# Nanobody variants against a LigB dioxygenase subunit

The target is the catalytic LigB subunit of an aromatic ring-opening dioxygenase from Pseudonocardiaceae.

Target sequence: MIDRVALVPQPPLLVPELVPGVLRETSAVREAAEEAVRWLRGGAGTWLAVGPGDGESCGHYEPWRHGSFVGYGADVRVSLADRDGAVPGDAAADLPLPVLMTGWLRARAGVAEARVEVVDAGSAPEECARVGRRLGRCAERIGLLVLGDGSTRHGQRAPGGPDERAAGFDEMVAAALAEVDVEALGSLDTAEAAELGASGRAPWQVAAGMARSRAVGDAEDDRKWRGEMLYSGAPFGVGYHVAIWERV

Starting nanobody, numbered sequentially along the chain: QVQLQESGGGLVQAGGSLRLSCAASGSSLGIWLAGWYRQAPGKEREFVATIFNDGDTYYADSVKGRFTISRDNAKNTVYLQMNSLKPEDTAVYYCAVGLEGSGSGGLGFQYWGQGTQVTVSS

Co-folded model of the target and the binder:
């Protein structure tokens, strides 16, 4: 049973050791993400994360997985679960970013274990909704962590180069995340999200499908969700959103 | 396949200067983020300097006023001018870049060089 959702961005810039020169510019989004995941931990001692990937990186990642951010610049080691003893020298550097970020966030929140579903960033909205409905039928008490970035095209600094649609896209996403507007999230266009470099489209549509679903065997479940936006901005030309959803 | 080649390291007396270069090849994409990191023996890799595609720069406190990061977009090359060198600056220096338009949404550095040794004698 999922009663809490945290939706956070996944840039390596959140990890202080990787790009410490921009720590002041990232402090607001990092603090919001940390607040969201501490709140998520308060609802359940185990997480399921959903984040974007492509090709062979897609699939399910079990709690025994461990890795390192060494491919991003520093040997920051992470694991999806608490472990006795380190696994020296063989932490996987090639784990997908959502797996690495989940391990990092899990440890900072003090959550004992997490699992990660890496979904194809190009998955059709109907497929994302089906994945979300499957999660909504889960009877286990788990926190849902949703990883994804907005458009990479906010202005001249943007890594994707400027696109005037980026501002309107991320304004609509921010409003939908804040209000748990599952219809608006479900209507996000796959091609437009790809053109704008928004990696969060598929994970957000999974979350929307979950929020619509009914718990298995609860005939009187009139599930409603309350959302709260903790951060929305584009400090490096990439849209970052931090939100929390609570079932009420 | 993106490759980074650092050059310009070597042995220098305290108070001297060196200029490191890092040339990126193997991609038509431009550099949106570049930086220099260094690692002394037995220590963790530490940040030195970063430059964004709009020219904004950031420096570690230990190098401010002595080091200058710059870039030549036409050559896809990043430089580190190191002045007033101290024995504490002795390290392997690594170049790092993130490319424009790459598929990871502003993820920071994606590619790393092999490193170049800088040794500052007292």
């Amino acid at each position: 049973m999922i009663d809490r959702v945290a939706l956070v961005p996944q840039p390596p810039l959140l990890v202080p050791e990787l790009v410490p020169g921009v720590l002041r510019e990232t402090s607001a989004v990092r603090e919001a993400a940390e607040e969201a995941v501490r709140w998520l931990r308060g609802g359940a001692g185990t997480w399921l994360a959903v984040g974007p990937g492509d090709g062979e990186s897609c699939g399910h990642y079990e709690p025994w997985r461990h890795g390192s951010f060494v491919g991003y610049g520093a040997d920051v080691r992470v694991s999806l679960a608490d472990r006795d003893g380190a696994v020296p020298g063989d932490a996987a550097a090639d784990l997908p970013l959502p797996v690495l970020m989940t391990g990092w966030l899990r440890a900072r929140a003090g959550v004992a274990e997490a699992r990660v579903e890496v979904v194809d960033a190009g998955s059709a909205p109907e497929e994302c909704a089906r994945v979300g409905r499957r999660l909504g039928r889960c009877a286990e008490r788990i926190g849902l962590l949703v990883l994804g970035d907005g458009s990479t095209r906010h202005g001249q600094r943007a890594p994707g180069g400027p696109d005037e649609r980026a501002a309107g896209f991320d304004e609509m996403v921010a409003a939908a995340l804040a209000e748990v507007d599952v219809e608006a999230l479900g209507s996000l266009d796959t091609a437009e999200a790809a053109e704008l470099g928004a990696s969060g489209r598929a994970p957000w549509q999974v979350a929307a499908g979950m929020a619509r679903s009914r718990a298995v065997g609860d005939a009187e479940d009139d599930r409603k969700w309350r959302g709260e936006m903790l951060y929305s901005g584009a400090p490096f030309g990439v849209g970052y959103h931090v939100a929390i959803w609570e079932r009420v | 396949q993106v490759q980074l080649q650092e050059s310009g390291g070597g042995l220098v007396q305290a108070g001297g200067s060196l200029r490191l270069s890092c040339a990126a090849s193997g991609s038509s994409l431009g550099i949106w983020l570049a930086g220099w990191y260094r690692q002394a023996p037995g220590k963790e890799r530490e940040f030195v300097a970063t430059i964004f595609n709009d020219g904004d720069t950031y420096y570690a406190d230990s190098v401010k006023g002595r080091f200058t990061i710059s870039r030549d977009n036409a050559k896809n090359t990043v430089y580190l001018q190191m002045n007033s060198l101290k024995p504490e600056d002795t390290a392997v220096y690594y170049c790092a870049v993130g490319l424009e338009g790459s598929g990871s949404g502003g993820l920071g550095f994606q590619y790393w060089g092999q490193g170049t040794q800088v040794t500052v004698s007292s």

All structures and outcomes here come from computation, not from experiment.

## D56→S

Q: What happens when serine replaces the binder's CDR2 aspartate at position 56?

A: The variant comes out ahead in the prediction and becomes the current lead. D56 forms a salt bridge with target R157, whereas S56 makes a hydrogen bond to it. Binder D54 already pairs with that arginine, so a second negative charge may be unnecessary.

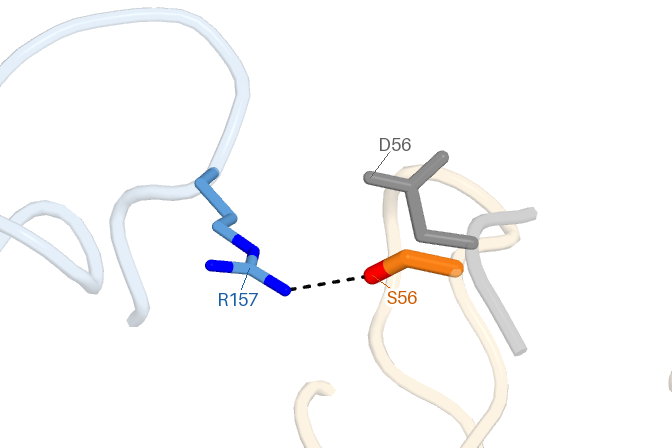
D56→S beside target R157, with the old side chain in gray, the new one in orange and the target residue in blue. In every panel, a dashed line is a polar contact in that particular model; only those that persist from model to model count as bonds in the text.

## D54→N

Q: How does the design fare when nearby D54 becomes asparagine?

A: It is a poorer predicted binder, so D54 stays. The aspartate lies against target R157 and forms a salt bridge, while the variant has no reliably modelled pose. Asparagine is similar in size but neutral, which suggests that charge matters here.

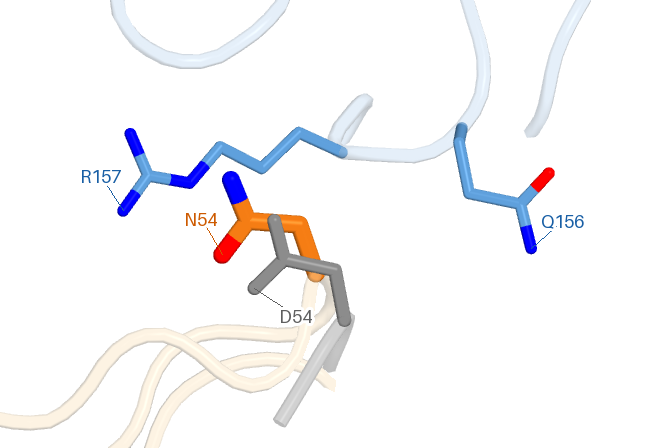
D54→N laid onto the earlier pose, near target Q156 and R157.

## T50→S

Q: What is the effect of trimming T50 in CDR2 to serine?

A: The change is computed to be strongly unfavorable and is dropped. T50 rests against target V19, and serine lacks the methyl group that probably suits this nonpolar neighbor. The variant's own contacts are uncertain.

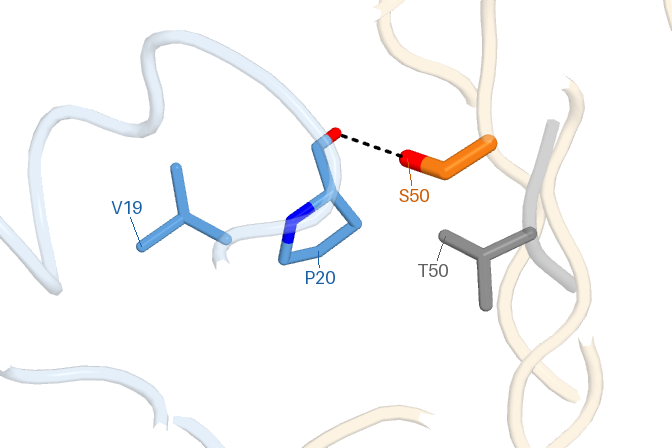
T50→S with target V19 and P20.

## D54→N + E100→P

Q: What if D54→N is combined with a proline at position 100 in CDR3?

A: The pair falls far behind in the prediction, and neither change is kept. In the current lead, D54 pairs with target R157 and E100 only grazes target P159. The variant cannot be placed with confidence. It fares worse than D54→N alone, perhaps because proline restricts the loop's backbone.

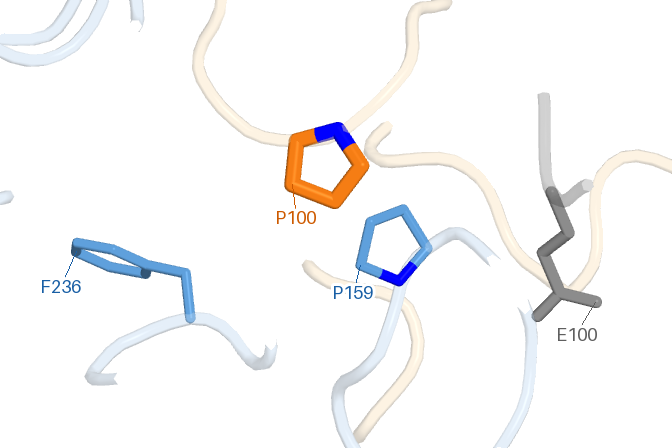
E100→P laid onto the earlier pose, near target P159 and F236.

## W32→E

Q: How does glutamate compare with tryptophan at position 32 in CDR1?

A: This variant is predicted to bind much more weakly and is set aside. W32 leans on target P159 and hydrogen-bonds to the backbone of target R157. No dependable pose emerges with glutamate, whose charge may be poorly suited to a place beside the nonpolar proline ring.

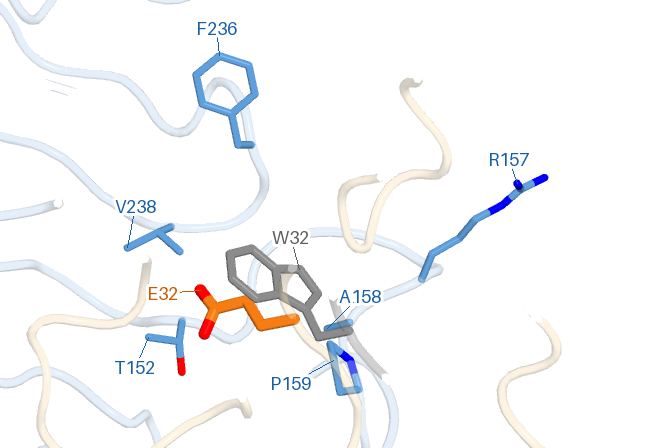
W32→E among target residues including R157, P159 and F236.

## G101→W + S104→G

Q: What follows when CDR3 takes a tryptophan at 101 and a glycine at 104?

A: Predicted binding is about the same, and the current lead stands. Position 101 keeps its backbone hydrogen bond with the backbone of target P159, a bond that needs no particular side chain. S104 has no lasting contact, and G104 merely brushes target T152, G197 and S199.

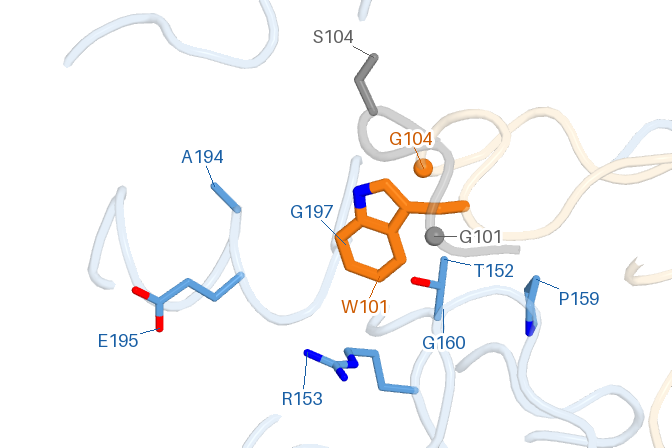
G101→W + S104→G near target residues including T152, P159 and G197.

## G30→T + S104→G

Q: And if S104→G is paired with a threonine at position 30 in CDR1?

A: The prediction is essentially level, so neither change is carried forward. Neither position holds a steady contact with the target before or after, which probably explains the lack of effect.

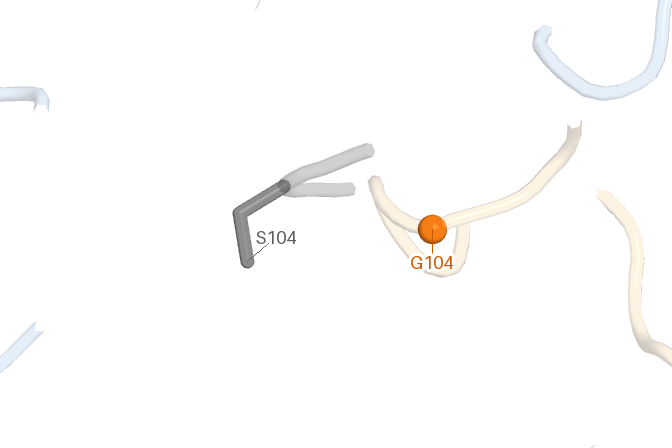
S104→G with the old binder laid onto the new pose and no target residue close enough to draw.

## S56→G

Q: What does removing the side chain of S56 in CDR2 do?

A: It is predicted to diminish binding, and S56 remains. The serine's hydrogen bond to target R157 gives way to a glancing touch. Of the three residues compared here, serine does best, suggesting that a neutral hydrogen-bonding group suits the site.

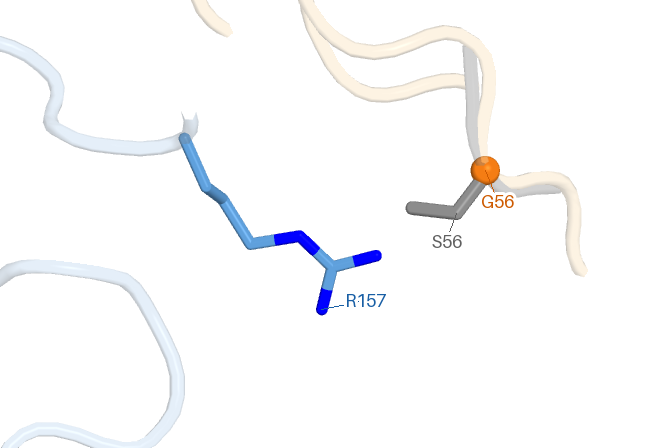
S56→G beside target R157.

## F52→N

Q: How does asparagine fare in place of the CDR2 phenylalanine at 52?

A: The result is a far poorer predicted binder, so F52 is retained. Its ring sits against target R157 and F236, offering a broad face to the arginine and an aromatic partner to the phenylalanine. A small polar amide probably cannot fill that role, though the variant's pose is unresolved.

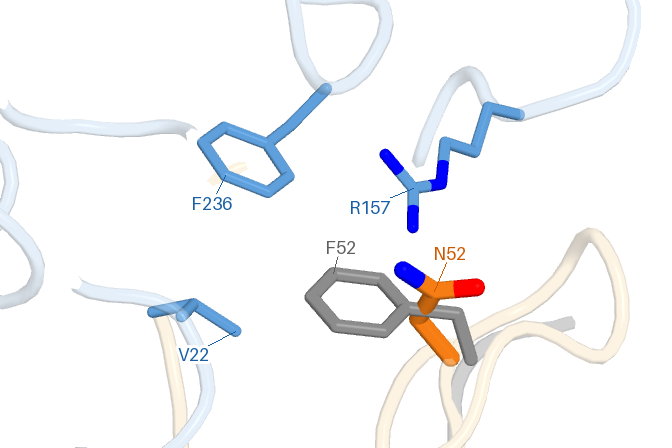
F52→N laid onto the earlier pose, with target V22, R157 and F236.

## W32→F

Q: What happens when W32 in CDR1 becomes phenylalanine?

A: The change is computed to be highly unfavorable and is not adopted. Phenylalanine lacks the ring NH that lets tryptophan bond to the backbone of target R157. It may keep much of the bulk beside target P159 without that compensating bond, but there is no trustworthy pose to confirm this.

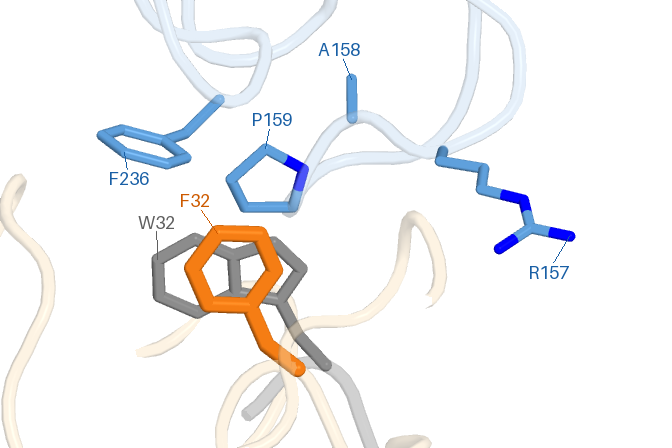
W32→F with target R157, A158, P159 and F236.

## W32→A

Q: What about alanine at the same position?

A: Alanine is predicted to boost binding, and this variant becomes the current lead, carrying S56 with it. A32 still touches target P159 but makes no hydrogen bond to target R157. The pose shifts: binder F52 reaches target L13, binder N53 bonds to the backbone of target A158, and binder G101 loses its backbone bond with target P159. A small nonpolar residue may let the binder settle in a way that charged glutamate and bulky phenylalanine do not.

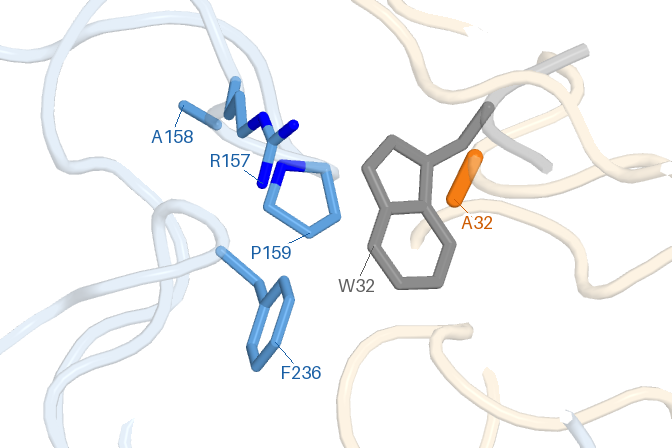
W32→A with target R157, A158, P159 and F236.

## S104→W

Q: With A32 in place, what does tryptophan at position 104 in CDR3 do?

A: The variant comes out far behind in the prediction and is discarded. S104 now lies against target P12, and W104 keeps that contact while adding target Y72. Elsewhere, however, binder S56 loses its hydrogen bond to target R157. Fitting the large ring may pull the rest of the interface out of alignment.

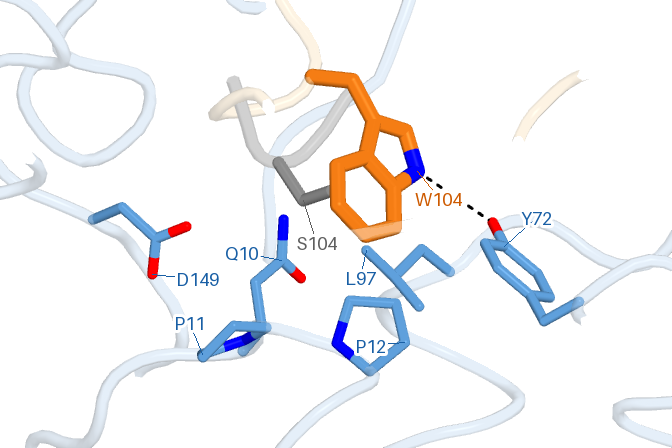
S104→W among target residues including Q10, P12 and Y72.

## G101→W + S104→G with A32

Q: How does this CDR3 pair fare when made in the current lead?

A: It is predicted to bind much more tightly, and both changes join the current lead. G101 has no steady contact, whereas W101 nestles against target T152, P159 and V238, a largely nonpolar patch suited to a broad ring. Position 104 trades its contact with target P12 for a backbone hydrogen bond to target Q10.

Binder G105 also bonds to target Q10, binder L107 forms a backbone-to-backbone bond with target L13, and binder E100 meets target G160. Binder T50 and L107 lose their contacts with target V19 and V238, respectively.

Neither change can be credited alone. The same pair is neutral with W32 present, so its benefit appears to depend on the shift that comes with A32.

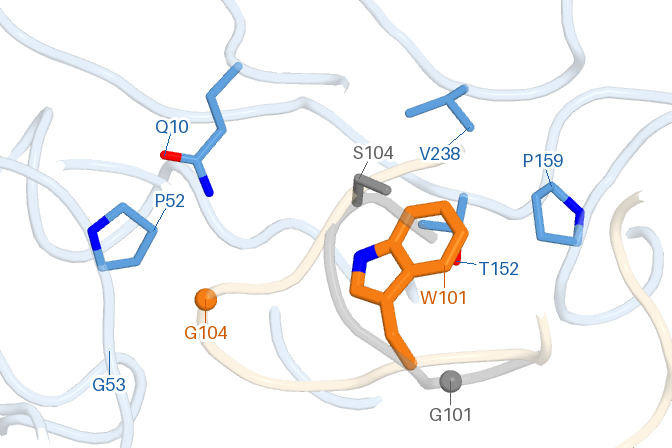
G101→W + S104→G with the old binder laid onto the new pose, near target residues including Q10, T152, P159 and V238.

## G105→K + L107→Y

Q: What comes of placing lysine at 105 and tyrosine at 107 in CDR3?

A: Together they are predicted to diminish binding sharply, and both are dropped. In the current lead, the G105 backbone bonds to target Q10, while L107 bonds to the backbone of target L13 and fits against target L13 and F236. Larger side chains may crowd this stretch, but the variant has no reliable pose and the two effects cannot be separated.

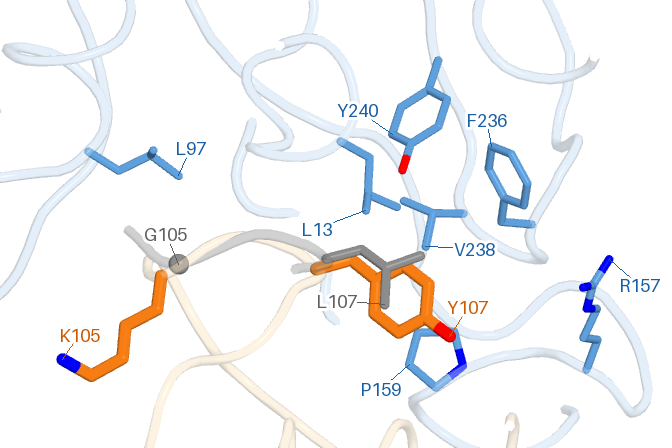
G105→K + L107→Y near target residues including L13, L97 and F236.

## F109→K

Q: How does lysine compare with phenylalanine at position 109 in CDR3?

A: Lysine makes a much poorer predicted binder, so F109 stays. The phenylalanine covers target V19, a hydrophobic side chain with little to offer a charged group. That mismatch is a likely cause, although the variant's placement is uncertain.

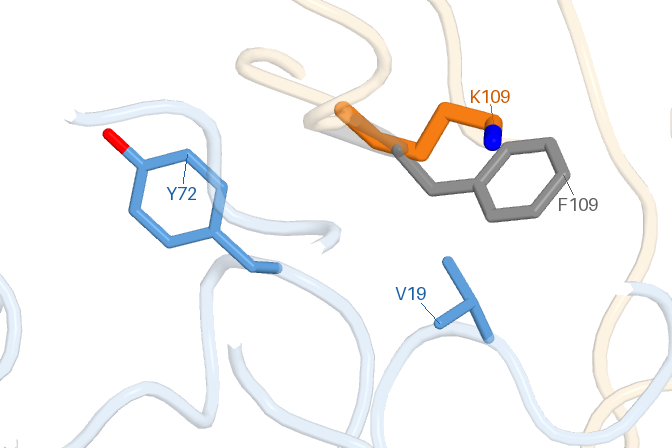
F109→K with target V19 and Y72.

## G104→Y

Q: What is the effect of tyrosine in place of G104 in CDR3?

A: It is computed to be very unfavorable, and glycine is kept. Y104 preserves the backbone bond to target Q10 and adds contacts with the target's P52, G53 and D54, while binder L107 gains target P159. Yet binder G105 loses its bond to target Q10, and binder E100 and W101 part from target G160 and V238, respectively. As with tryptophan here, a large ring seems to gain local contacts at the expense of others.

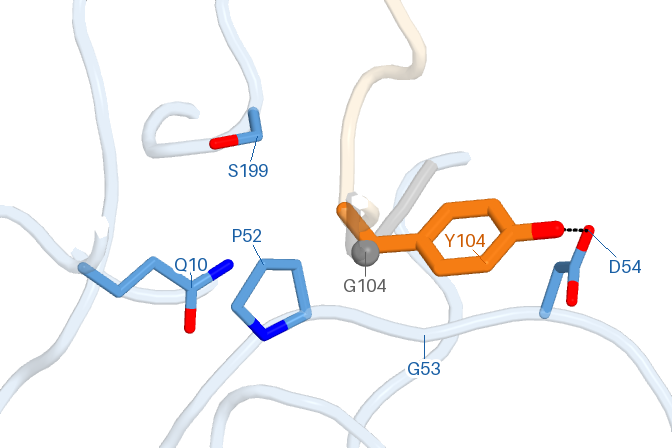
G104→Y with the target's Q10, P52, G53, D54 and S199.

## The resulting design

The best design overall is W32→A + D56→S + G101→W + S104→G. It comes out far ahead of the starting nanobody in the prediction, and its interface is modelled with confidence.

Final sequence: QVQLQESGGGLVQAGGSLRLSCAASGSSLGIALAGWYRQAPGKEREFVATIFNDGSTYYADSVKGRFTISRDNAKNTVYLQMNSLKPEDTAVYYCAVGLEWSGGGGLGFQYWGQGTQVTVSS

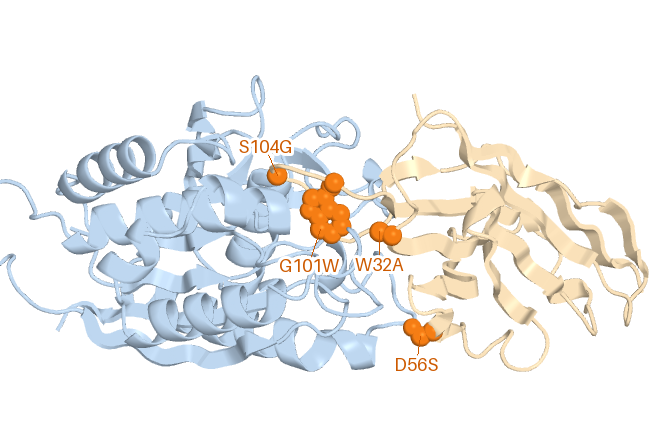
The whole final complex, with the target in pale blue, the binder in pale orange and the side chains that differ from the start as orange spheres.

## What this target wants from a binder

The predictions favor a CDR2 that surrounds target R157, with an aromatic ring at 52, a negative charge at 54 and a small neutral hydrogen-bonding group at 56. Binder N53 and Y58 also contact this arginine, though neither is varied. In CDR1, alanine is the preferred residue at 32, beside target P159.

With A32 present, the predictions favor tryptophan at 101 together with glycine at 104. The ring covers target T152, P159 and V238, while the CDR3 backbone bonds to target Q10 and L13. Hydrophobic L107 and F109 meet the target's L13, F236 and V19. The binder's unvaried framework adds further modelled contacts, with Y37 and F47 along target L18 to G21, and W112 along target G71 to G73.

The predictions argue against large aromatics at 104, glutamate or phenylalanine at 32, asparagine at 52 or 54, glycine at 56, lysine at 109, and the pairs G105→K + L107→Y and D54→N + E100→P. They also prefer threonine to serine at 50, at least in the earlier pose. Overall, they favor side chains that fit the whole interface over those that simply add contacts nearby.